Designing a minibinder against a peptidase inhibitor family I36 protein, edit by edit

Our target is a peptidase inhibitor family I36 protein from Actinomycetes, and the binder is a minibinder of 88 residues.

Target sequence: MNLRKTAGVLVLSAAALTATVATASPSWAAEAAPQACGLGANVPNSNLDGTGSRSGCANNVTLTVRVYKEVSLAWDELVGQTSRTNFGNGSLTADGGCAGRGSYYTYVLSSTGNDYSSGRVTRC

Starting design: QQNQEEELHVSRENLKRMQRFLRRIQRSPGISPAAKALIQVMLQILQLLLQLKEKAGKMSLKEYQRLMRRYFEEFQRLFREFQRLQQQ

The two are predicted to dock like this:
């Protein structure tokens, strides 16, 4: 009776999928954390409108949102921009325009110097 | 040109893409020593640009934009010189 050639113990490449077990903290331990002040950005939509956001902030800034087309080996091409003074928290959308098929992204800049960029998306 | 300085931007992702592109060229068979050395300088400038981006928010916005422009324009100048060497 042959076994199924089972030298199979082998090597399980215990390529350990280190399934990281997220050990849950008790909810009471994490409850006190305040919402952090930060910037966010969504990839431009199919109309090349890019939305930036600011959340959890106590001060007001001038928030600028831009849509750029990535240009290899050069400055990126600005295809849309909007700005608001005295901005607290919320969202702000810049209307972009098509500048040819390529990779586009949303960029958000606060007057404090903080910034954030979205991922990229192919449009046009 | 002054209005364009505040609008000038290159993303971290684009800078990293430029690094990967230049590293691929630098490793090509047959690349001349002069071209290889020029690529090495361009790669150093790209690293300085990435380090400068890590300091955003720790310096004035105008100084950040000025240094970004200075370094990226030097990168572009060197890339034009590299292109010239490849056409000889």
């Amino acid at each position: 009776m042959n076994l199924r050639k089972t030298a199979g113990v082998l090597v399980l490449s215990a390529a350990a999928l280190t399934a990281t077990v997220a050990t849950a903290s008790p909810s009471w331990a994490a409850e006190a954390a305040p919402q952090a002040c930060g910037l966010g950005a969504n990839v431009p939509n199919s109309n090349l409108d890019g939305t930036g956001s600011r959340s959890g902030c106590a001060n007001n800034v001038t928030l600028t949102v831009r849509v750029y087309k990535e240009v290899s080996l050069a400055w990126d091409e600005l295809v849309g921009q909007t700005s608001r003074t005295n901005f607290g928290n919320g969202s702000l959308t810049a209307d972009g325009g098509c500048a040819g098929r390529g990779s586009y992204y949303t960029y958000v800049l606060s007057s404090t110097g903080n910034d954030y960029s979205s991922g990229r998306v192919t449009r046009c | 040109q002054q209005n364009q300085e505040e609008e000038l931007h290159v993303s971290r992702e684009n800078l990293k893409r430029m690094q990967r592109f230049l590293r691929r060229i630098q490793r090509s068979p047959g690349i001349s020593p002069a071209a290889k050395a020029l690529i090495q300088v361009m790669l150093q400038i790209l690293q300085l640009l990435l380090q400068l981006k890590e300091k955003a928010g720790k310096m004035s916005l105008k100084e950040y934009q000025r240094l970004m422009r200075r370094y990226f324009e030097e990168f572009q100048r060197l890339f034009r010189e590299f292109q010239r060497l490849q056409q000889q």

Nobody has measured binding for any of these designs; the structures and the outcomes alike are computed.

We begin in the binder's N-terminal loop, with Glu7→Tyr. What Glu7 touches we can't say, because the model doesn't settle the starting design on the target with any confidence. The edit is predicted to improve binding, so Tyr7 is carried forward. The binder now has a trusted placement, in which the backbone of Tyr7 hydrogen-bonds to the target's Tyr68 and its side chain packs against Leu78 and Gln81, all on target strands. A likely reason is that an aromatic ring suits a neighbor like Leu78 better than a charged carboxylate does.

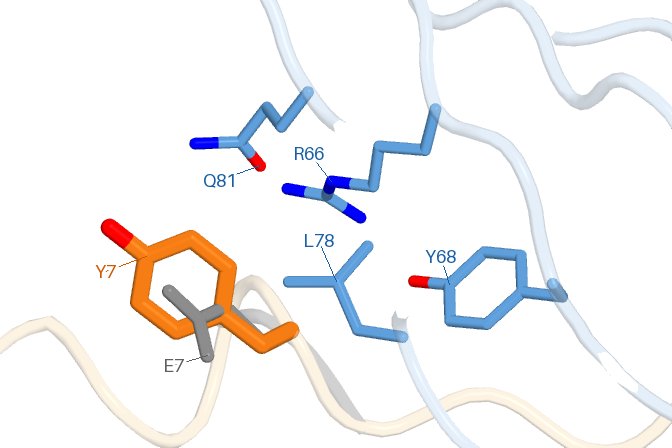
Glu7→Tyr in close-up, with the old side chain in gray, the new one in orange and the target's Arg66, Tyr68, Leu78 and Gln81 in blue. Dashes in these pictures mark polar contacts in a single prediction; only those that persist from model to model count as bonds in the text.

Next comes Arg17→Ile, in the binder's first helix. Arg17 forms a salt bridge with Glu70, in a loop of the target. The variant is predicted to bind more weakly than the working design, which stays as it was. Its placement on the target is no longer trusted, so there are no new contacts to read. Isoleucine carries no charge, and losing the partner for Glu70 probably accounts for at least part of the drop.

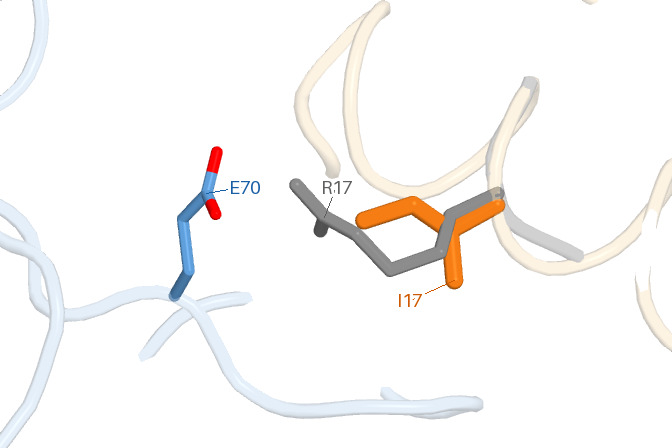
Arg17→Ile, with the variant laid onto the earlier design's pose and the target's Glu70 drawn.

In the third helix, the edit is Arg69→Lys. Arg69 only grazes the target's Trp75. In the prediction this variant comes out level with the working design, and the edit is not kept. Lys69 grazes Trp75 in much the same way. Since both side chains are long and positively charged, a small difference is perhaps what we should expect.

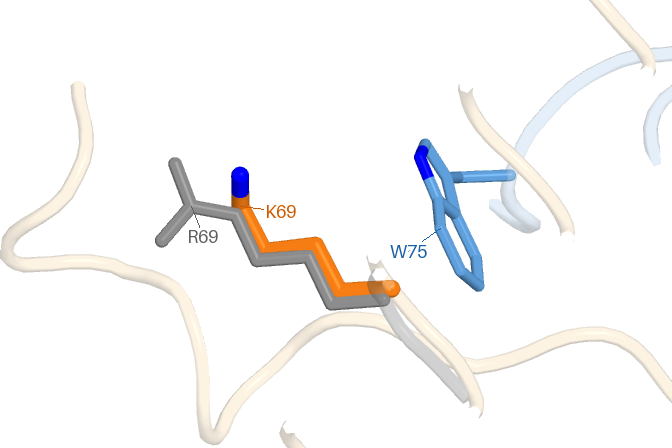
Arg69→Lys beside the target's Trp75.

Now two edits arrive together: Val10→Ile in the N-terminal loop and Tyr64→Arg in the third helix. Val10 packs against Trp75, while Tyr64 makes only light contact with Asp115. The pair is predicted to strengthen binding, and both edits join the working design. Ile10 still packs against Trp75. Arg64 forms a salt bridge with Asp115, and its side chain hydrogen-bonds to the backbone of Gly113. Elsewhere, Tyr7 now packs on Arg66 and the binder's Phe72 on Leu73. The new charge pairing at Asp115 is an attractive explanation, but the two edits came as a pair, so neither can claim the gain.

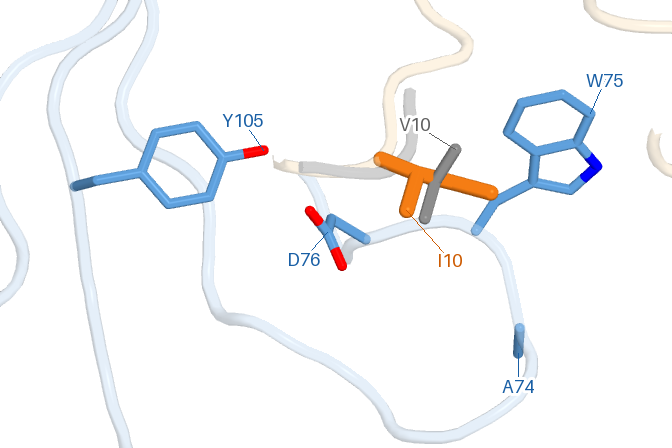
Val10→Ile, with the old binder laid onto the new pose and the target's Ala74, Trp75, Asp76 and Tyr105 drawn.

Further along that helix we try Phe72→Met. Phe72 packs against three neighboring loop residues of the target: Leu73, Ala74 and Trp75. The variant is predicted to bind far more weakly, and Phe72 stays. The model finds no placement it trusts, so the new side chain's contacts are unknown. Methionine is nonpolar too, which suggests that the aromatic ring itself matters here.

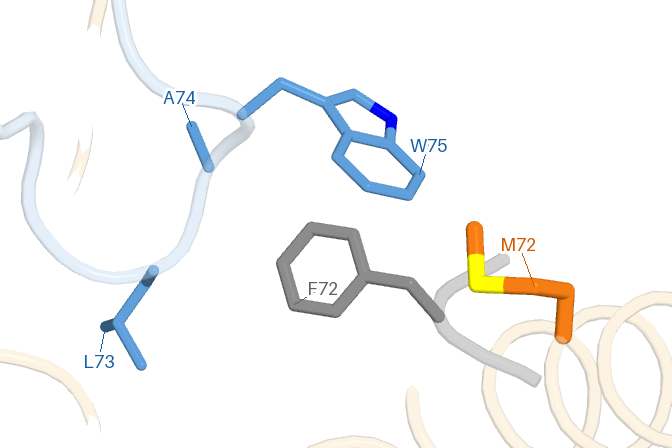
Phe72→Met, with the variant laid onto the earlier design's pose and the target's Leu73, Ala74 and Trp75 drawn.

Back in the N-terminal loop, the edit is Leu8→Arg. Leu8 packs against Trp75. This variant ranks lower in the prediction, and Leu8 is retained. Arg8 packs against Trp75 as well, so that contact doesn't explain the result. Farther away, the binder's Glu13 loses its salt bridge with the target's Arg120, and a backbone hydrogen bond between the binder's Gly57 and the target's Gly113 disappears, though Leu61 of the binder now packs on Gly113. Perhaps the longer side chain fits less comfortably than leucine.

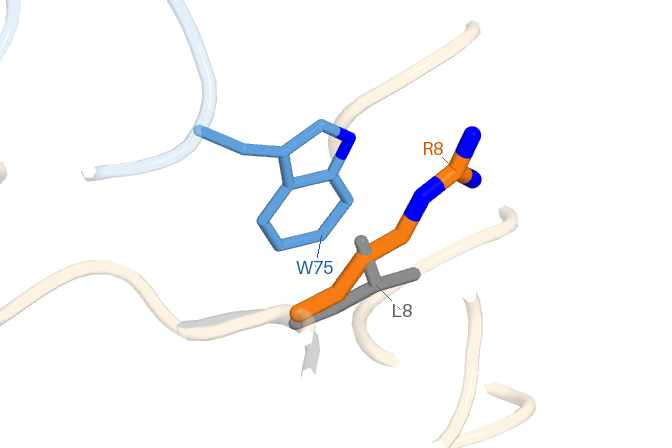
Leu8→Arg beside the target's Trp75.

The following variant carries two edits, Tyr7→Ser and Arg64→Tyr. Tyr7 packs on Arg66, Leu78 and Gln81 and bonds through its backbone to Tyr68; Arg64 has its salt bridge with Asp115 and its hydrogen bond to the backbone of Gly113. Together the edits are predicted to impair binding severely, and neither is adopted. Ser7 keeps the backbone bond but loses the packing, and Tyr64 has no steady contact with the target. Phe72 also loses its packing on Leu73, and the binder's Gln76 its hydrogen bond to that residue's backbone. A small polar side chain at 7 and an uncharged one at 64 both give something up, but this variant can't divide the blame.

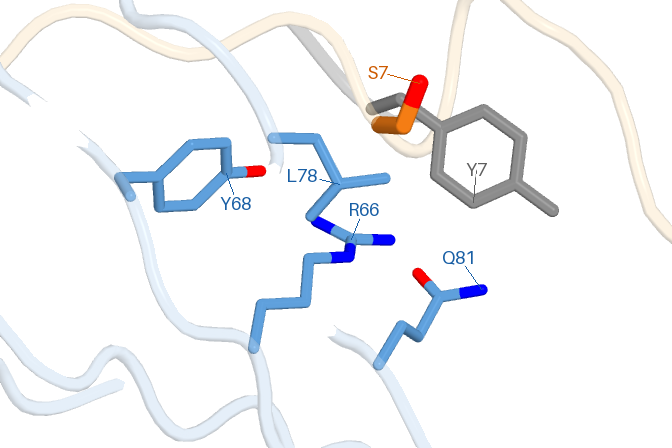
Tyr7→Ser, with the target's Arg66, Tyr68, Leu78 and Gln81 drawn.

Met18→Ser takes us to the first helix again. Met18 packs on Leu73. The variant comes out behind in the prediction, so the methionine remains. Ser18 scarcely reaches Leu73, and although the binder's Phe21 now packs there, Gln76 loses its bond to the Leu73 backbone. Serine is small and polar, and it probably makes a poor partner for a leucine.

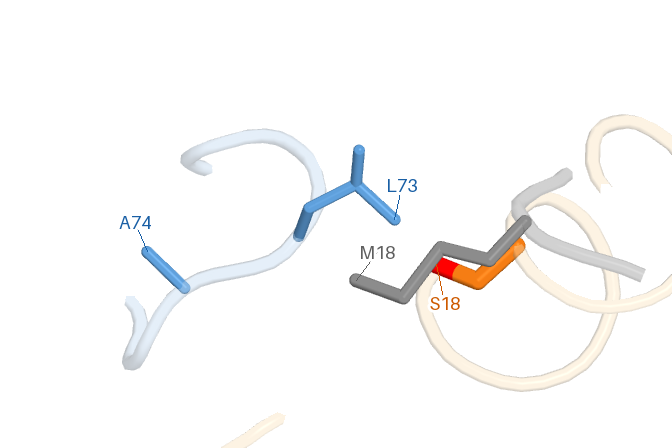
Met18→Ser, with the target's Leu73 and Ala74 drawn.

Leu67→Arg, in the third helix, concerns a residue with no steady contact with the target. The prediction puts this variant about even with the working design, which is left unchanged. Arg67 has no steady contact either. A position that doesn't take part in the interface would be expected to have little influence on it.

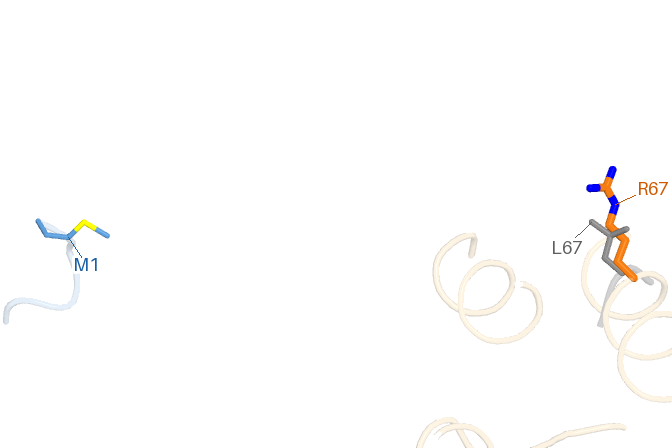
Leu67→Arg, with the target's Met1 drawn.

Another pair follows: Glu6→Pro in the N-terminal loop and Glu54→Lys in the second helix. Glu6 hydrogen-bonds through its backbone to Arg66, while Glu54 has no steady contact. The pair is predicted to weaken binding, and both glutamates stay. Pro6 still makes the backbone bond, and Lys54 touches nothing steadily. The losses lie elsewhere: Tyr7 no longer packs on Arg66, Glu13 loses its salt bridge with Arg120, and Phe72 comes away from Leu73. The contacts don't tell us which edit is responsible.

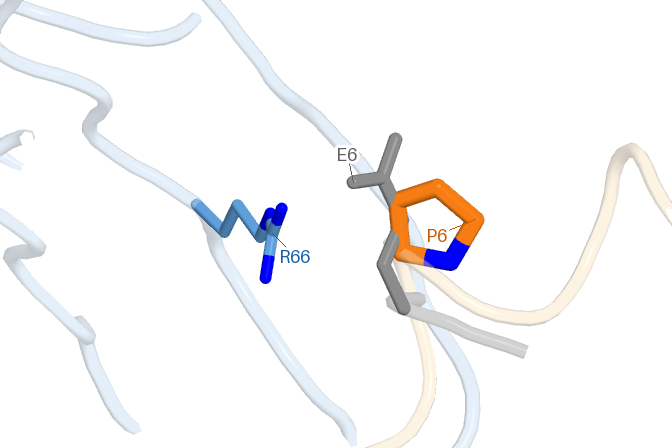
Glu6→Pro, with the target's Arg66 drawn.

We return to position 8 with Leu8→Tyr, where leucine packs against Trp75. This one is predicted to bind much more weakly than the working design, and Leu8 keeps its place. Tyr8 also packs against Trp75, but Tyr7 loses its packing on Arg66, and the backbone bond between Gly57 and Gly113 is gone. Arginine and tyrosine are both larger than leucine, so crowding is an inference that fits both variants at this position.

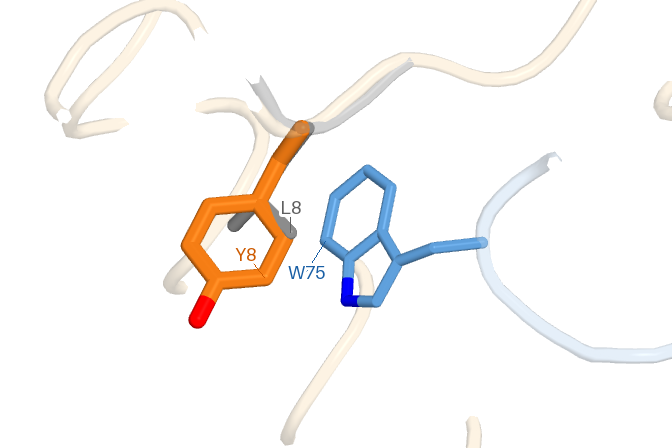
Leu8→Tyr beside the target's Trp75.

Two positions we have met before now change together, as Arg17→Ile and Arg64→Tyr. Arg17 pairs with Glu70, though it also sits near the like-charged Arg120; Arg64 pairs with Asp115 and bonds to the backbone of Gly113. The double variant ranks far lower in the prediction, and both arginines stay. Its placement isn't trusted, so no new contacts can be described. The variant removes two positive charges that face acidic target residues, which plausibly hurts, but the share of each is unknown.

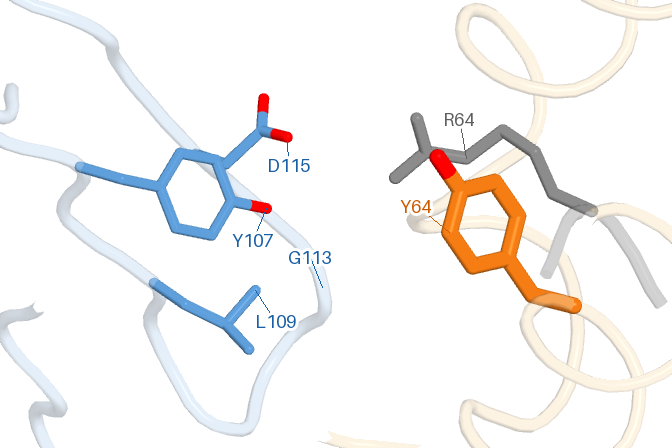
Arg64→Tyr, with the target's Tyr107, Leu109, Gly113 and Asp115 drawn.

Met68→Ala, in the third helix, alters a side chain that makes only passing contact with Trp75. The variant is predicted to bind more weakly, and Met68 is kept. Ala68 makes the same slight contact, while the backbone bond between Gly57 and Gly113 is lost. The direct contacts do not really account for the result.

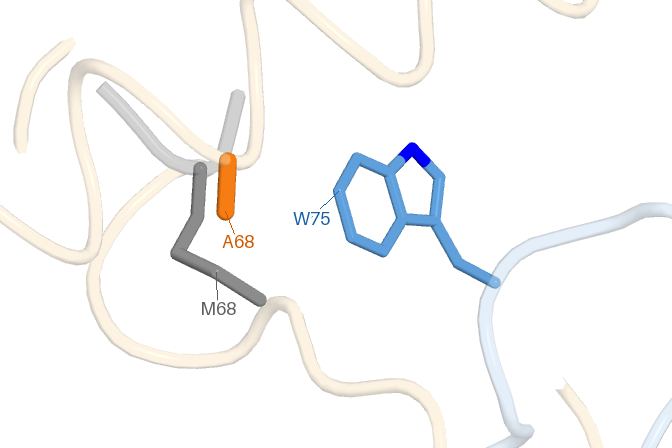
Met68→Ala beside the target's Trp75.

At position 9, in the N-terminal loop, the edit is His9→Tyr. His9 packs on Tyr68, Tyr105 and Tyr107, hydrogen-bonds to Tyr105, and pairs backbone to backbone with Asp76. The prediction places the variant behind the working design, and His9 remains. Tyr9 keeps the packing and the backbone pairing, but its other hydrogen bond goes to Ser117 instead of Tyr105. Tyr7 gains a bond to Gln81, while Phe72 loses Leu73 and Gly57 loses Gly113. The larger ring may disturb a snug arrangement, though that is only a guess.

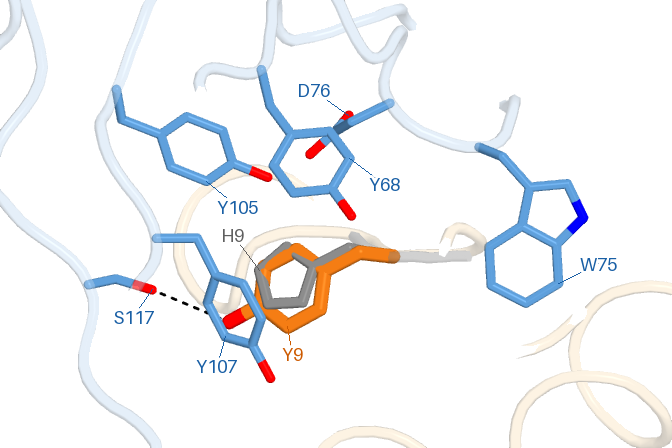
His9→Tyr, with the target's Tyr68, Trp75, Asp76, Tyr105, Tyr107 and Ser117 drawn.

Arg17→Asp puts an acid where arginine pairs with Glu70 and lies close to Arg120. Binding is predicted to be much weaker, and the arginine is retained. Again the model offers no trusted placement. Aspartate would set a negative charge near Glu70's own, so repulsion there is a reasonable inference.

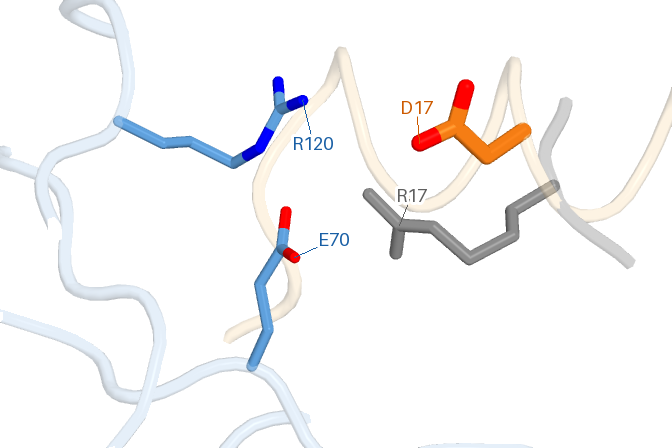
Arg17→Asp, with the variant laid onto the earlier design's pose and the target's Glu70 and Arg120 drawn.

Now Ser11→His, at the end of the same loop. Ser11 hydrogen-bonds to Glu70, bonds through its backbone to Asp76, and packs on Tyr105. The variant comes out ahead in the prediction, and His11 enters the working design. It keeps the backbone bond and the packing on Tyr105, packs on Arg120 too, and hydrogen-bonds to the backbone of Ser118. The binder's Asn14 switches its hydrogen bond from Asp76 to Glu70. Glu13's salt bridge and the Gly57 bond are both lost, so neither seems indispensable. Histidine's larger, aromatic side chain probably covers more of this surface than serine can.

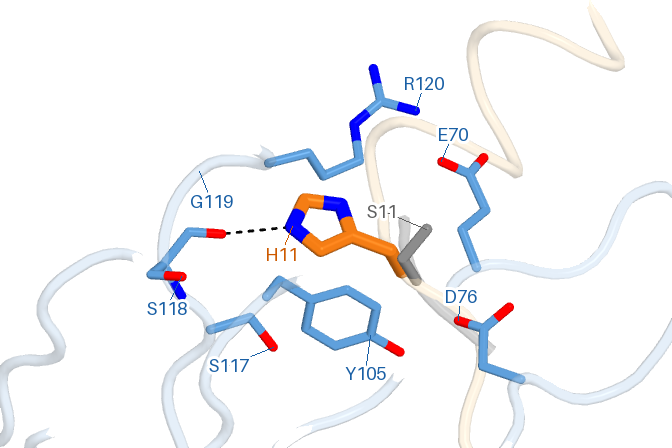
Ser11→His, with the target's Glu70, Asp76, Tyr105, Ser117, Ser118, Gly119 and Arg120 drawn.

The next variant combines Ala56→Lys, in a loop, with Phe72→Met. Ala56 lightly touches Gly113, Asn114 and Asp115; Phe72 packs on Leu73, Ala74 and Trp75. The pair is predicted to weaken binding, and neither edit is taken up. Lys56 lightly touches only Asp115. Met72 holds on to Ala74 and Trp75 but not Leu73, Arg64 loses its bond to the Gly113 backbone, and Arg69 its packing on Trp75. Losing the aromatic ring is again a plausible cost, though the effect of Lys56 is not isolated.

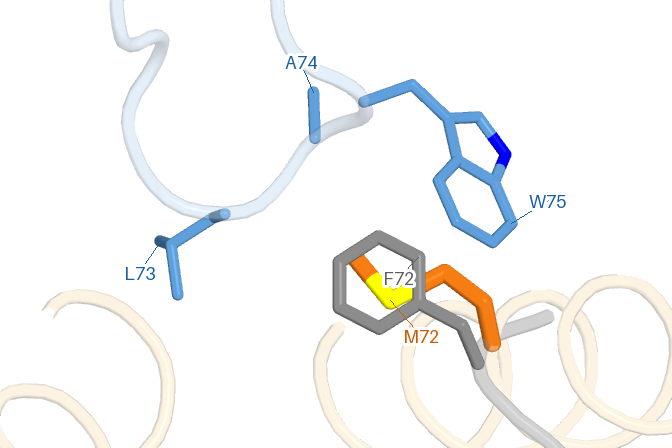
Phe72→Met, with the target's Leu73, Ala74 and Trp75 drawn.

Phe72→Met by itself is then tried on the working design that carries His11. Phe72 has the same three neighbors as before. The edit is predicted to impair binding badly, and the phenylalanine stays. No trusted placement emerges, so there are no new contacts to compare. With either serine or histidine at 11, methionine appears to be a poor substitute for the aromatic ring.

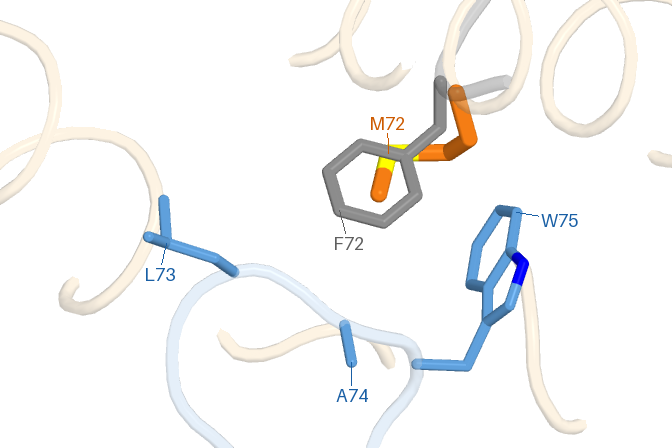
Phe72→Met alone, with the variant laid onto the earlier design's pose and the target's Leu73, Ala74 and Trp75 drawn.

Finally we revisit position 7 with Tyr7→Pro. Tyr7 packs on Arg66, Leu78 and Gln81, with its backbone bonded to Tyr68. The variant shows essentially no change in predicted binding, and Tyr7 remains. Pro7 keeps the backbone bond and the packing on Arg66 and Leu78, but not on Gln81, and Glu6 loses its backbone bond to Arg66. Proline is also nonpolar, which may be enough beside Leu78.

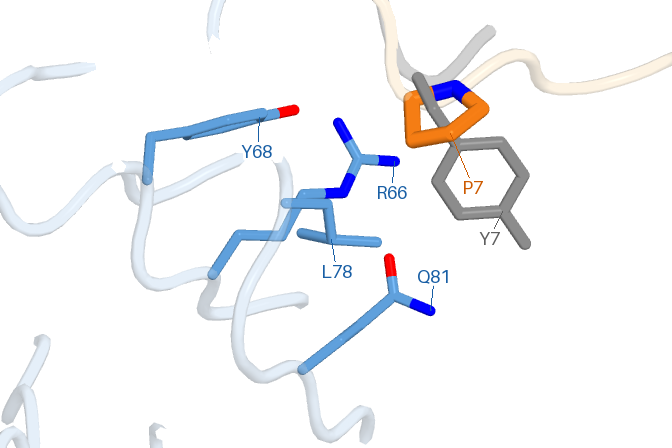
Tyr7→Pro, with the target's Arg66, Tyr68, Leu78 and Gln81 drawn.

The best design overall is therefore the one carrying Tyr7, Ile10, His11 and Arg64, and it is predicted to bind far more tightly than the start.

Final design: QQNQEEYLHIHRENLKRMQRFLRRIQRSPGISPAAKALIQVMLQILQLLLQLKEKAGKMSLKERQRLMRRYFEEFQRLFREFQRLQQQ

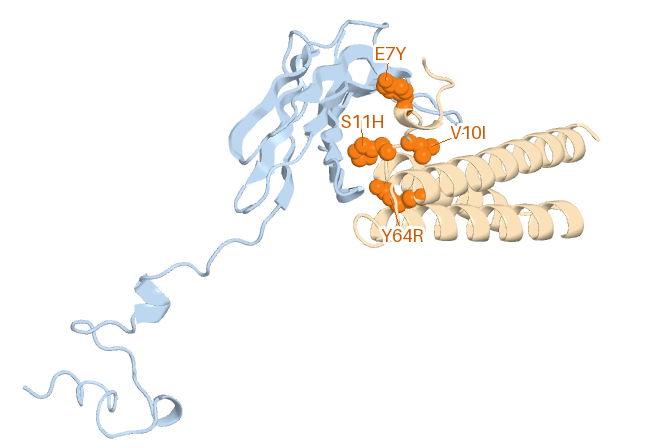
The whole final complex, with the target in pale blue, the binder in pale orange and the side chains that differ from the start as orange spheres.

So what does this target want from a binder? The predictions favor an N-terminal loop laid along the target's strands and the loop around Trp75. Position 7 favors a nonpolar side chain, tyrosine or proline; serine was tried only alongside another edit. Position 8 favors leucine over larger side chains. Position 9 favors histidine over tyrosine, and 11 favors histidine over serine. Isoleucine at 10 packs well on Trp75, but its own contribution is untested.

On the helices, the predictions favor arginine at 17, facing Glu70, and argue against a neutral or acidic replacement. Arginine at 64 suits Asp115, although every test of it came with a second edit. Around Leu73, they favor methionine at 18 over serine, and phenylalanine at 72 over methionine. Phe75 and Phe79 pack on Leu73 too, and Gln76 bonds to its backbone, but none of those three was varied. What to avoid, then, is giving up positive charge opposite the acidic residues, or nonpolar and aromatic surface around Leu73. And a preserved contact is no guarantee: both replacements at position 8 still packed on Trp75, and both were predicted to bind more weakly.